# Shaping a minibinder against a DUF2846 protein

A phenylalanine on a loop of the target lies where a helix and a loop of the binder come together. The target is a DUF2846 domain-containing protein from Duganella, and the binder is a 73-residue minibinder. All structures and binding outcomes here are predictions, with no measurements behind them.

Target sequence: MRWLLLPLLLAGLLSGCGINHARPVSYTEVIGNHRAMVIYGVKLEGVWRYPRFSLLLEEFDANTGKITGNCWVRTHTQATVDSTPGEVRYFAFDVPPGQYVYSPFNAKWLNGGTLAFEAPAGKRTYVGDFVFEKNGTVSLRQDLAAAGASVGWPLSVADTRVVNTPFIFMCTM

Starting binder: GTKYIPLENFNGNDEDIEKLLKKVIKIVMEDYGITEKEYEKIKKDPELAEEFAKIVGDSSDFSYATVYNFLMQ

In silico complex, binder last:
Amino acid sequence: MRWLLLPLLLAGLLSGCGINHARPVSYTEVIGNHRAMVIYGVKLEGVWRYPRFSLLLEEFDANTGKITGNCWVRTHTQATVDSTPGEVRYFAFDVPPGQYVYSPFNAKWLNGGTLAFEAPAGKRTYVGDFVFEKNGTVSLRQDLAAAGASVGWPLSVADTRVVNTPFIFMCTM
Amino acid sequence: GTKYIPLENFNGNDEDIEKLLKKVIKIVMEDYGITEKEYEKIKKDPELAEEFAKIVGDSSDFSYATVYNFLMQ
Repeated sequence: MRWLLLPLLLAGLLSGCGINHARPVSYTEVIGNHRAMVIYGVKLEGVWRYPRFSLLLEEFDANTGKITGNCWVRTHTQATVDSTPGEVRYFAFDVPPGQYVYSPFNAKWLNGGTLAFEAPAGKRTYVGDFVFEKNGTVSLRQDLAAAGASVGWPLSVADTRVVNTPFIFMCTM
Repeated sequence: GTKYIPLENFNGNDEDIEKLLKKVIKIVMEDYGITEKEYEKIKKDPELAEEFAKIVGDSSDFSYATVYNFLMQ
């Protein structure tokens, strides 16, 4: 019985070895010539029953409609907040330039459908504020003035569009 | 290898997310040889649940936080 705990613990330690090309950063970090920065807010207005609320944006290939990556390499942002309602918190990620989508693996689907946007090289792209609302849904709100004041750098507002993401991937042995 | 799970009639409500996550967990359990009996023990032990949530999060697009929340509900 106890020996099964050790294999699970060892597997858990080893499972973190993949490469994620999205890197959490300070909004003030200088953007490399071949990199982009993605910035978004997360806010809880509603009551989230669980300990953590998490929001992911994932690299997306618009030609195939697939979230890109494999078992060893993937690109996704992950913003996690405690479940206490409060003020918006801003998250920044240094990412490969490309297209990104609101993850189908988020805790809630986004009102209005699955959104994609471009993260162009050399720019700080503000996607918006993802808000868990009192009615139990997630909405994307735009508050460029507040985001600009918090970040202190020029921001490009993401041009979002509804897309279809017909698959998720996972790793199997 | 990479396995794709289709998202058909997916509305992102709690029921849809729960169904998808249960499916993903079953696949991970098969890969790691975790029995239903062992899974029930994992759900009752926060330390085991944390380690299992890491495995699922690294084996899929689900975040650690989302998996952990589901296990501990």

That phenylalanine is target Phe105. The binder also pairs its opening strand with target Ile168 to Thr172, lays its middle helices against the target's N-terminal helix, and reaches target Tyr50 and Arg52 with its last helix. Each step mutates the running best, initially the starting binder, and is compared with it.

## Step 1: K41I

Binder Lys41, in helix 2, rests against target Met1. With isoleucine here, predicted binding is improved, and K41I is kept. Ile41 touches target Leu4 as well as Met1, so a nonpolar side chain probably suits this greasy end of the target helix.

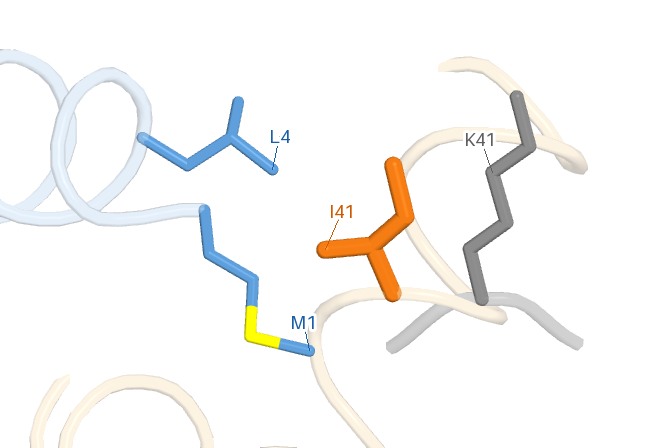
K41I beside target Met1 and Leu4, with the old side chain gray, the new one orange and target residues blue. Throughout, dashed lines are the polar contacts of just the one model drawn; some don't hold up in repeat predictions, and the text doesn't count them.

## Step 2: I5T

Ile5, in the binder's strand, shares a backbone hydrogen bond with target Ile168 and leans on target Met170. The threonine variant is expected to be a far weaker binder and is dropped. No reliable pose emerges for it. Threonine keeps the branched shape that strands favor, so the likely problem is its smaller, more polar surface.

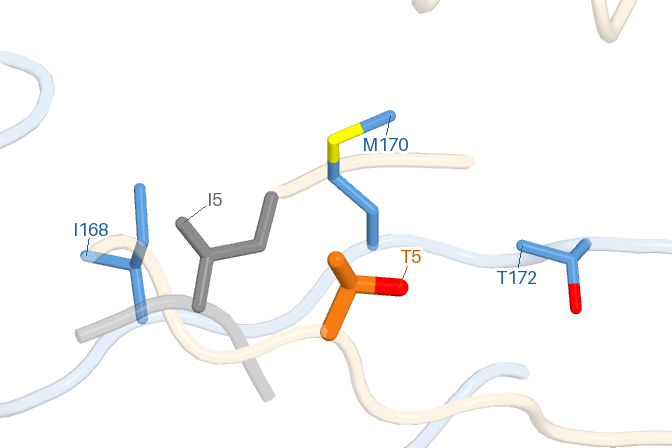
I5T laid onto the earlier design's pose, near target Ile168, Met170 and Thr172.

## Step 3: F62V

In the binder loop after helix 3, Phe62 meets target Phe105. Valine greatly reduces predicted binding, so Phe62 stays. The variant cannot be placed with confidence, but valine is plausibly too short to replace a contact between aromatic rings.

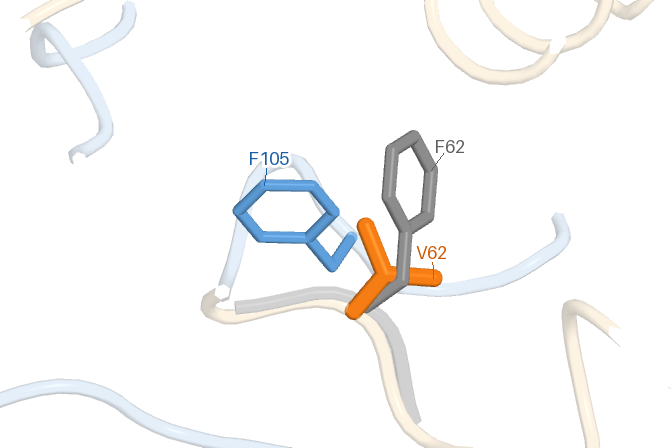
F62V beside target Phe105.

## Step 4: D61S

Binder Asp61 touches target His76, Phe105 and Phe169, and lies against the like charge of target Glu58. The serine variant underperforms in silico and is set aside. Ser61 retains only target Phe105, and binder Asp14 loses its salt bridge to target Lys108. Any relief from repulsion seems to be outweighed by lost contacts.

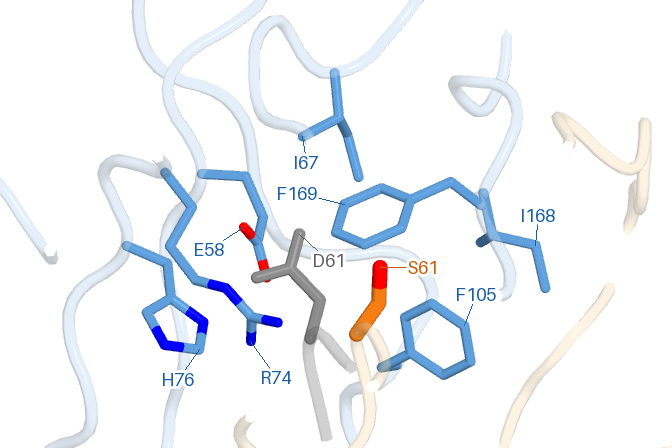
D61S among target Glu58, His76, Phe105 and Phe169.

## Step 5: D58F/N69D

Binder Asp58, in helix 3, hydrogen-bonds through its backbone to target Arg74. Binder Asn69, in helix 4, lies along target Tyr50, Pro51 and Arg52, bonding to the arginine's backbone. The double mutant is expected to be a stronger binder and becomes the running best.

Phe58 settles against target Ser15, while Asp69 keeps the asparagine's contacts and adds a salt bridge to target Arg52. Gaining a complementary charge with little change of shape may help, though neither mutation can be credited alone.

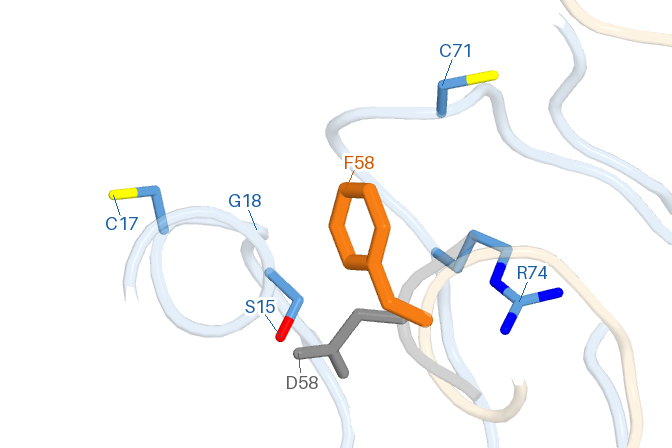
D58F near target Ser15, Gly18, Cys71 and Arg74.

## Step 6: I55P

From binder helix 3, Ile55 contacts target Leu8 and Ala11. Predicted binding is sharply reduced by proline, which is discarded. Pro55 keeps only the contact with target Ala11. Proline has no amide hydrogen for helical bonding, so it probably distorts the helix as well.

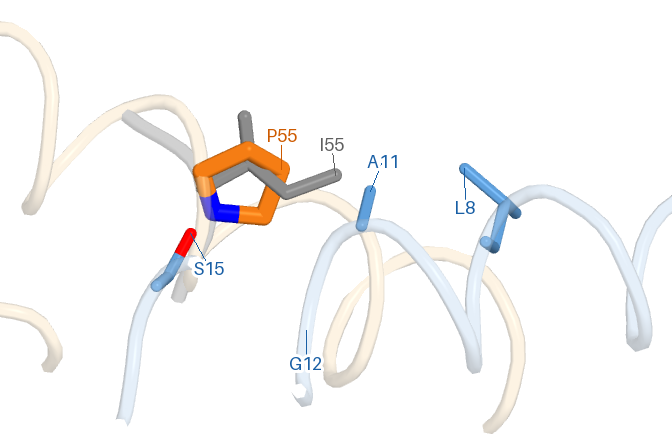
I55P facing target Leu8, Ala11, Gly12 and Ser15.

## Step 7: L7F/D69V

Binder Leu7, just past the strand, nestles among target Phe105, Pro166, Phe167 and Ile168, while binder Asp69 pairs with target Arg52. This variant underperforms badly in silico and is not kept. It has no dependable pose. Crowding by the larger ring and loss of the salt bridge are both possible causes.

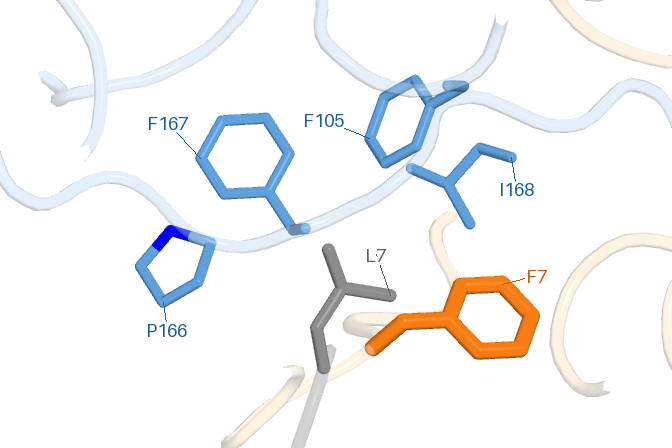
L7F laid onto the earlier design's pose, among target Phe105, Pro166, Phe167 and Ile168.

## Step 8: E51I/D61P

Binder Glu51, in helix 3, lies against target Leu8 and Leu9. In the running best, binder Asp61 forms a salt bridge with target Arg74 and hydrogen bonds with target Asn106 and Phe169. The pair is expected to make a much weaker binder and is rejected.

Ile51 still meets both leucines, whereas Pro61 loses those polar bonds and touches only target Phe105. Suspicion falls on the proline, although it is not tested alone.

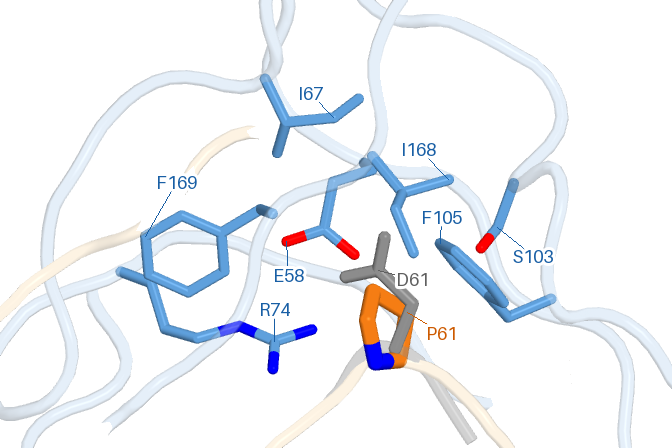
D61P among target Arg74, Phe105, Ile168 and Phe169.

## Step 9: I5M/E38I

Binder Ile5 sits on target Ile168 and Met170, and binder Glu38, in helix 2, on target Trp3 and Leu4. Predicted binding is greatly reduced, and neither mutation is retained. There is no trustworthy pose to inspect. Taken with I5T, the result suggests that position 5 needs both a branched shape and a nonpolar surface, but E38I may contribute.

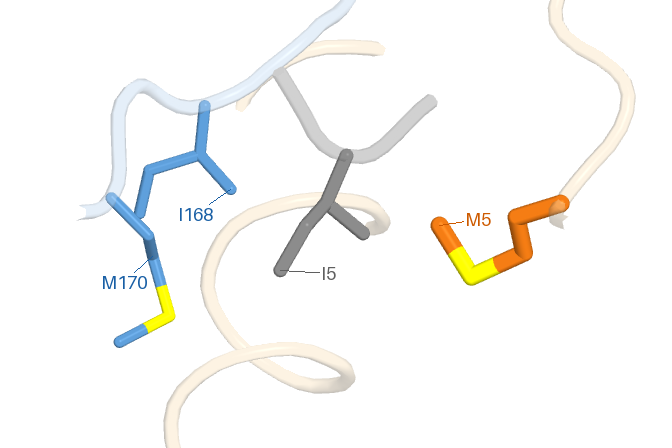
I5M laid onto the earlier design's pose, beside target Ile168 and Met170.

## Step 10: D14M/T66F

Asp14, in binder helix 1, touches target Arg49 and forms a salt bridge with target Lys108. Thr66, in binder helix 4, hydrogen-bonds to target Asn106. The variant outperforms the running best in silico, and both mutations are carried forward.

Met14 and Phe66 each reach target Trp48 and Tyr50, and Phe66 stays in contact with target Asn106. Covering these aromatic rings together apparently repays the lost polar bonds.

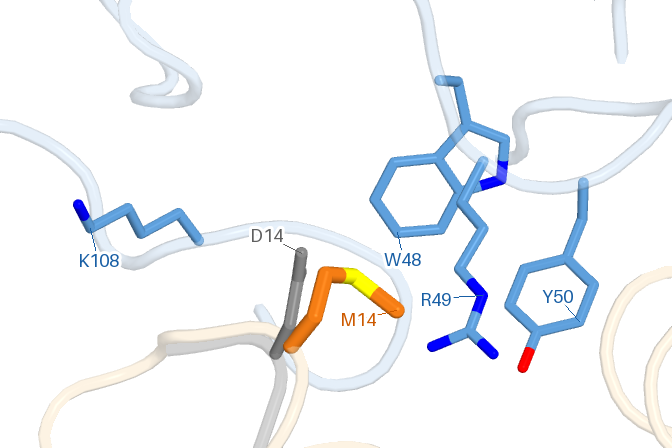
D14M near target Trp48, Arg49, Tyr50 and Lys108.

## Step 11: K3I/E38V

Lys3, in the binder's strand, pairs with the backbone of target Met170 and touches target Thr172. Binder Glu38 now only grazes target Leu4. With these mutations predicted binding is reduced, so both are dropped.

Ile3 preserves the lysine's contacts and Val38 finds target Leu5, which leaves no obvious local cause. Elsewhere, binder Phe58 parts from target Cys71 and Trp72, and that may matter.

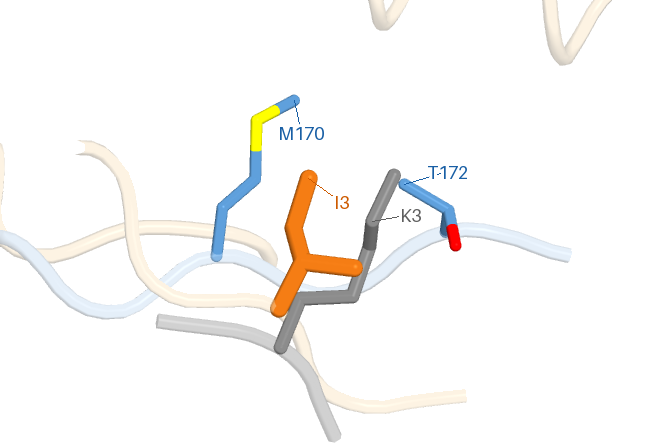
K3I beside target Met170 and Thr172.

## Step 12: I27K/I55R

Binder Ile27, in helix 1, covers target Met170, and binder Ile55 covers target Ala11 and Gly12. The result is expected to be a weaker binder, and the isoleucines stay. Lys27 shifts to target Thr172, while Arg55 touches target Ser15 and bonds to the backbone of target Ala11. Charged side chains are probably poor covers for these nonpolar patches, though either mutation could be responsible.

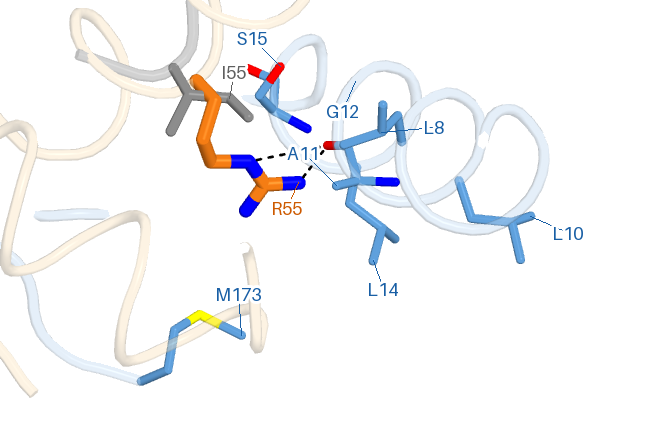
I55R facing target Ala11, Gly12 and Ser15.

## Step 13: G1I/G12W

Binder Gly1 hydrogen-bonds through its backbone to target Thr172, and binder Gly12, in a loop, brushes target Lys108 and Trp109. The double mutant underperforms in silico and is left behind. Ile1 keeps the backbone pairing but loses the additional bond to target Thr172, and Trp12 reaches target Phe105. One or both positions may rely on glycine's backbone freedom.

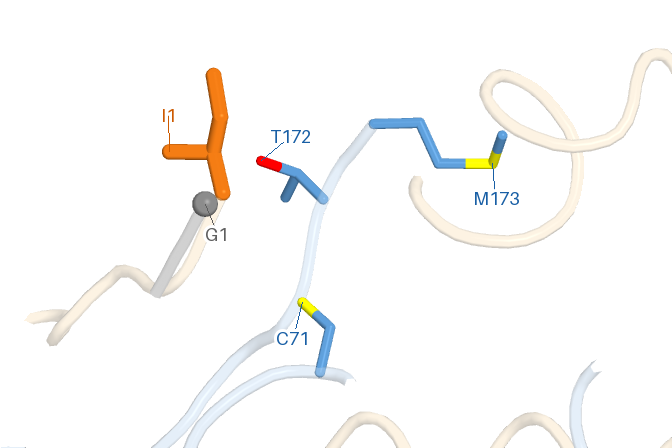
G1I near target Cys71, Thr172 and Met173.

## Step 14: M14F/I17V

In binder helix 1, Met14 contacts target Trp48 and Tyr50, and Ile17 contacts target Phe105 and Ala107. Predicted binding is reduced, and the running best stands. Phe14 adds target Arg49 to its partners, while Val17 no longer reaches target Ala107. The shorter valine may leave a gap, or the rigid ring may fit less well than flexible methionine.

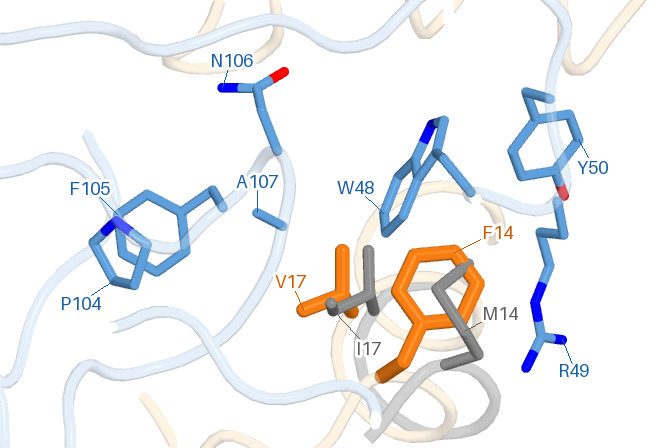
M14F/I17V near target Trp48, Tyr50, Phe105 and Ala107.

## Step 15: D45Y/Y68R

Binder Asp45, in a loop, has no consistent target partner, and binder Tyr68, in helix 4, only skims target Arg52. A weaker binder is expected from this pair, which is not adopted. Tyr45 gains target Met1, but Arg68 brings a positive charge close to target Arg52. Repulsion may outweigh the new packing.

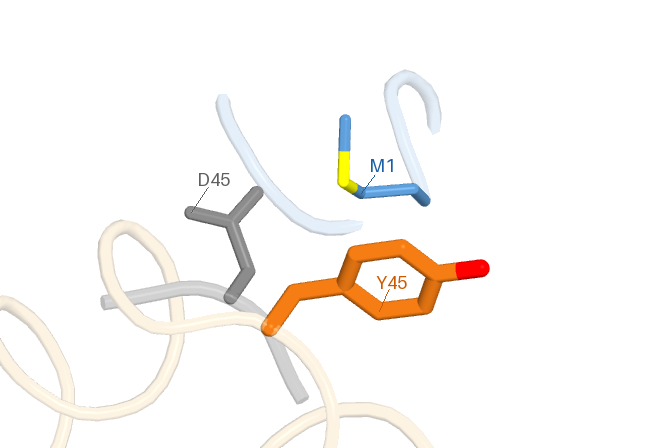
D45Y beside target Met1.

## Step 16: D69F

Binder Asp69 touches target Tyr50 and Pro51, and holds target Arg52 by a salt bridge and a hydrogen bond to its backbone. Phenylalanine underperforms by a wide margin in silico, so Asp69 remains. The ring contacts the same residues but makes neither polar bond, suggesting that packing alone is insufficient here.

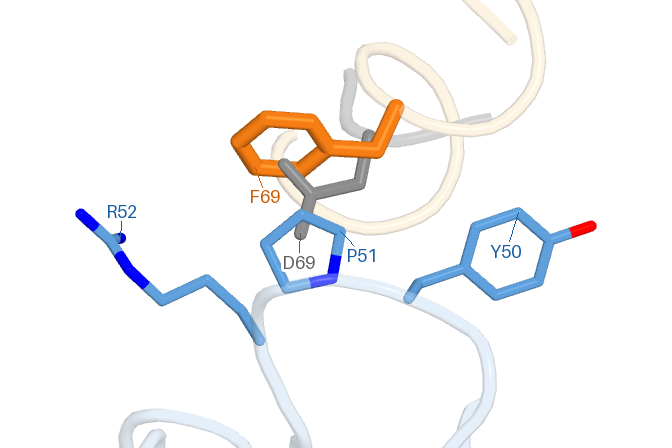
D69F against target Tyr50, Pro51 and Arg52.

## Step 17: D61N

Binder Asp61 lies near target Glu58, pairs with target Arg74 and touches target Phe105, Ile168 and Phe169. Its neutral counterpart, asparagine, reduces predicted binding and is not kept. Asn61 preserves the packing and a hydrogen bond to the backbone of target Phe169, but the salt bridge is gone. Attraction to the arginine therefore seems to count for more than repulsion from the glutamate.

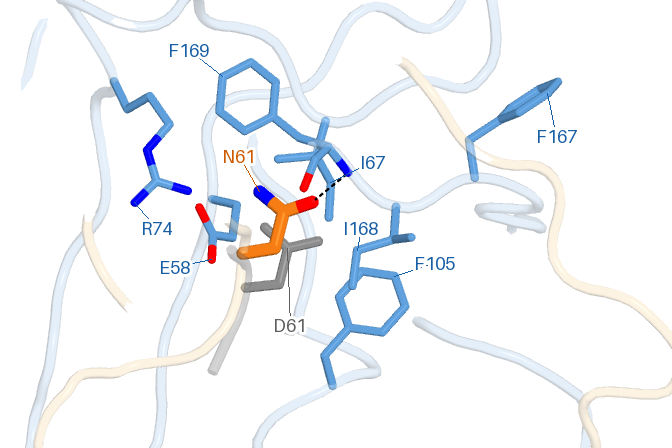
D61N among target Glu58, Arg74, Phe105 and Phe169.

## Step 18: E18Q/L48M

Glu18, in binder helix 1, forms a salt bridge with target Arg49 and a hydrogen bond with target Tyr50. Leu48, in binder helix 3, touches target Leu5. Predicted binding is much reduced, and both mutations are discarded.

Gln18 hardly reaches target Arg49, while Met48 spreads across target Arg2, Leu4, Leu5 and Leu8. The lost polar bonds are a plausible cause, but the binder's strand also loses packing, and the mutations cannot be separated.

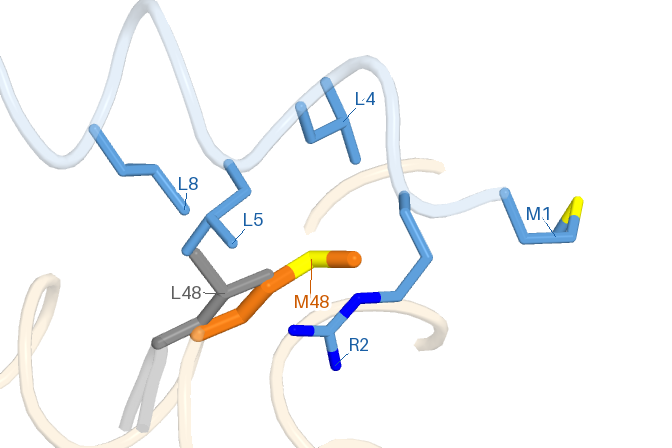
L48M facing target Arg2, Leu4, Leu5 and Leu8.

## The overall best: D14M/K41I/D58F/T66F/N69D

Final binder: GTKYIPLENFNGNMEDIEKLLKKVIKIVMEDYGITEKEYEIIKKDPELAEEFAKIVGFSSDFSYAFVYDFLMQ

This design combines steps 1, 5 and 10. It is expected to be a far stronger binder than the starting design, and its interface is modelled with confidence.

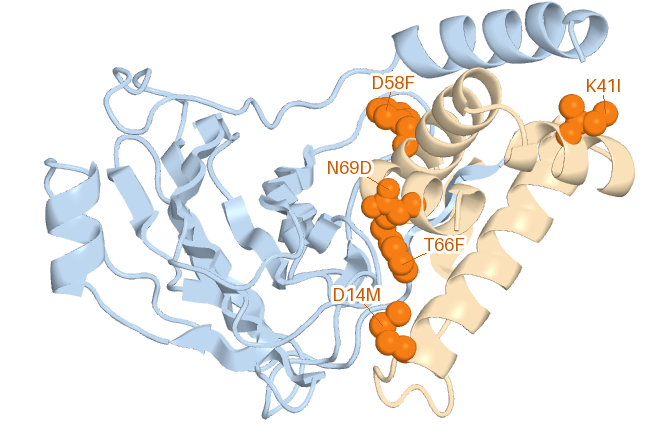
The whole final complex, with the target pale blue, the binder pale orange and side chains that differ from the start as orange spheres.

## What this target wants from a binder

The predictions favor a binder strand paired with target Ile168 to Thr172, with isoleucine at position 5. Around target Phe105 they favor an aromatic ring at binder position 62 and, on the less direct evidence of paired mutations, Leu7 and Ile17.

Nonpolar side chains appear to suit the other patches. Binder Met14 and Phe66 together cover target Trp48 and Tyr50, while binder Ile41 and Ile55 line the target's N-terminal helix. Binder Phe58, introduced along with Asp69, finishes against target Ile19, Cys71 and Trp72.

Acidic side chains are favored opposite the target's arginines: binder Asp61 at Arg74, Asp69 at Arg52 and, less certainly, Glu18 at Arg49.

The predictions argue against shrinking the nonpolar anchors, replacing those acids with neutral groups, or putting proline in helix 3 and probably the loop after it. Paired mutations also caution against charges on nonpolar patches and a positive charge beside target Arg52. A larger side chain appears to help only when its shape and chemistry match the surface it meets.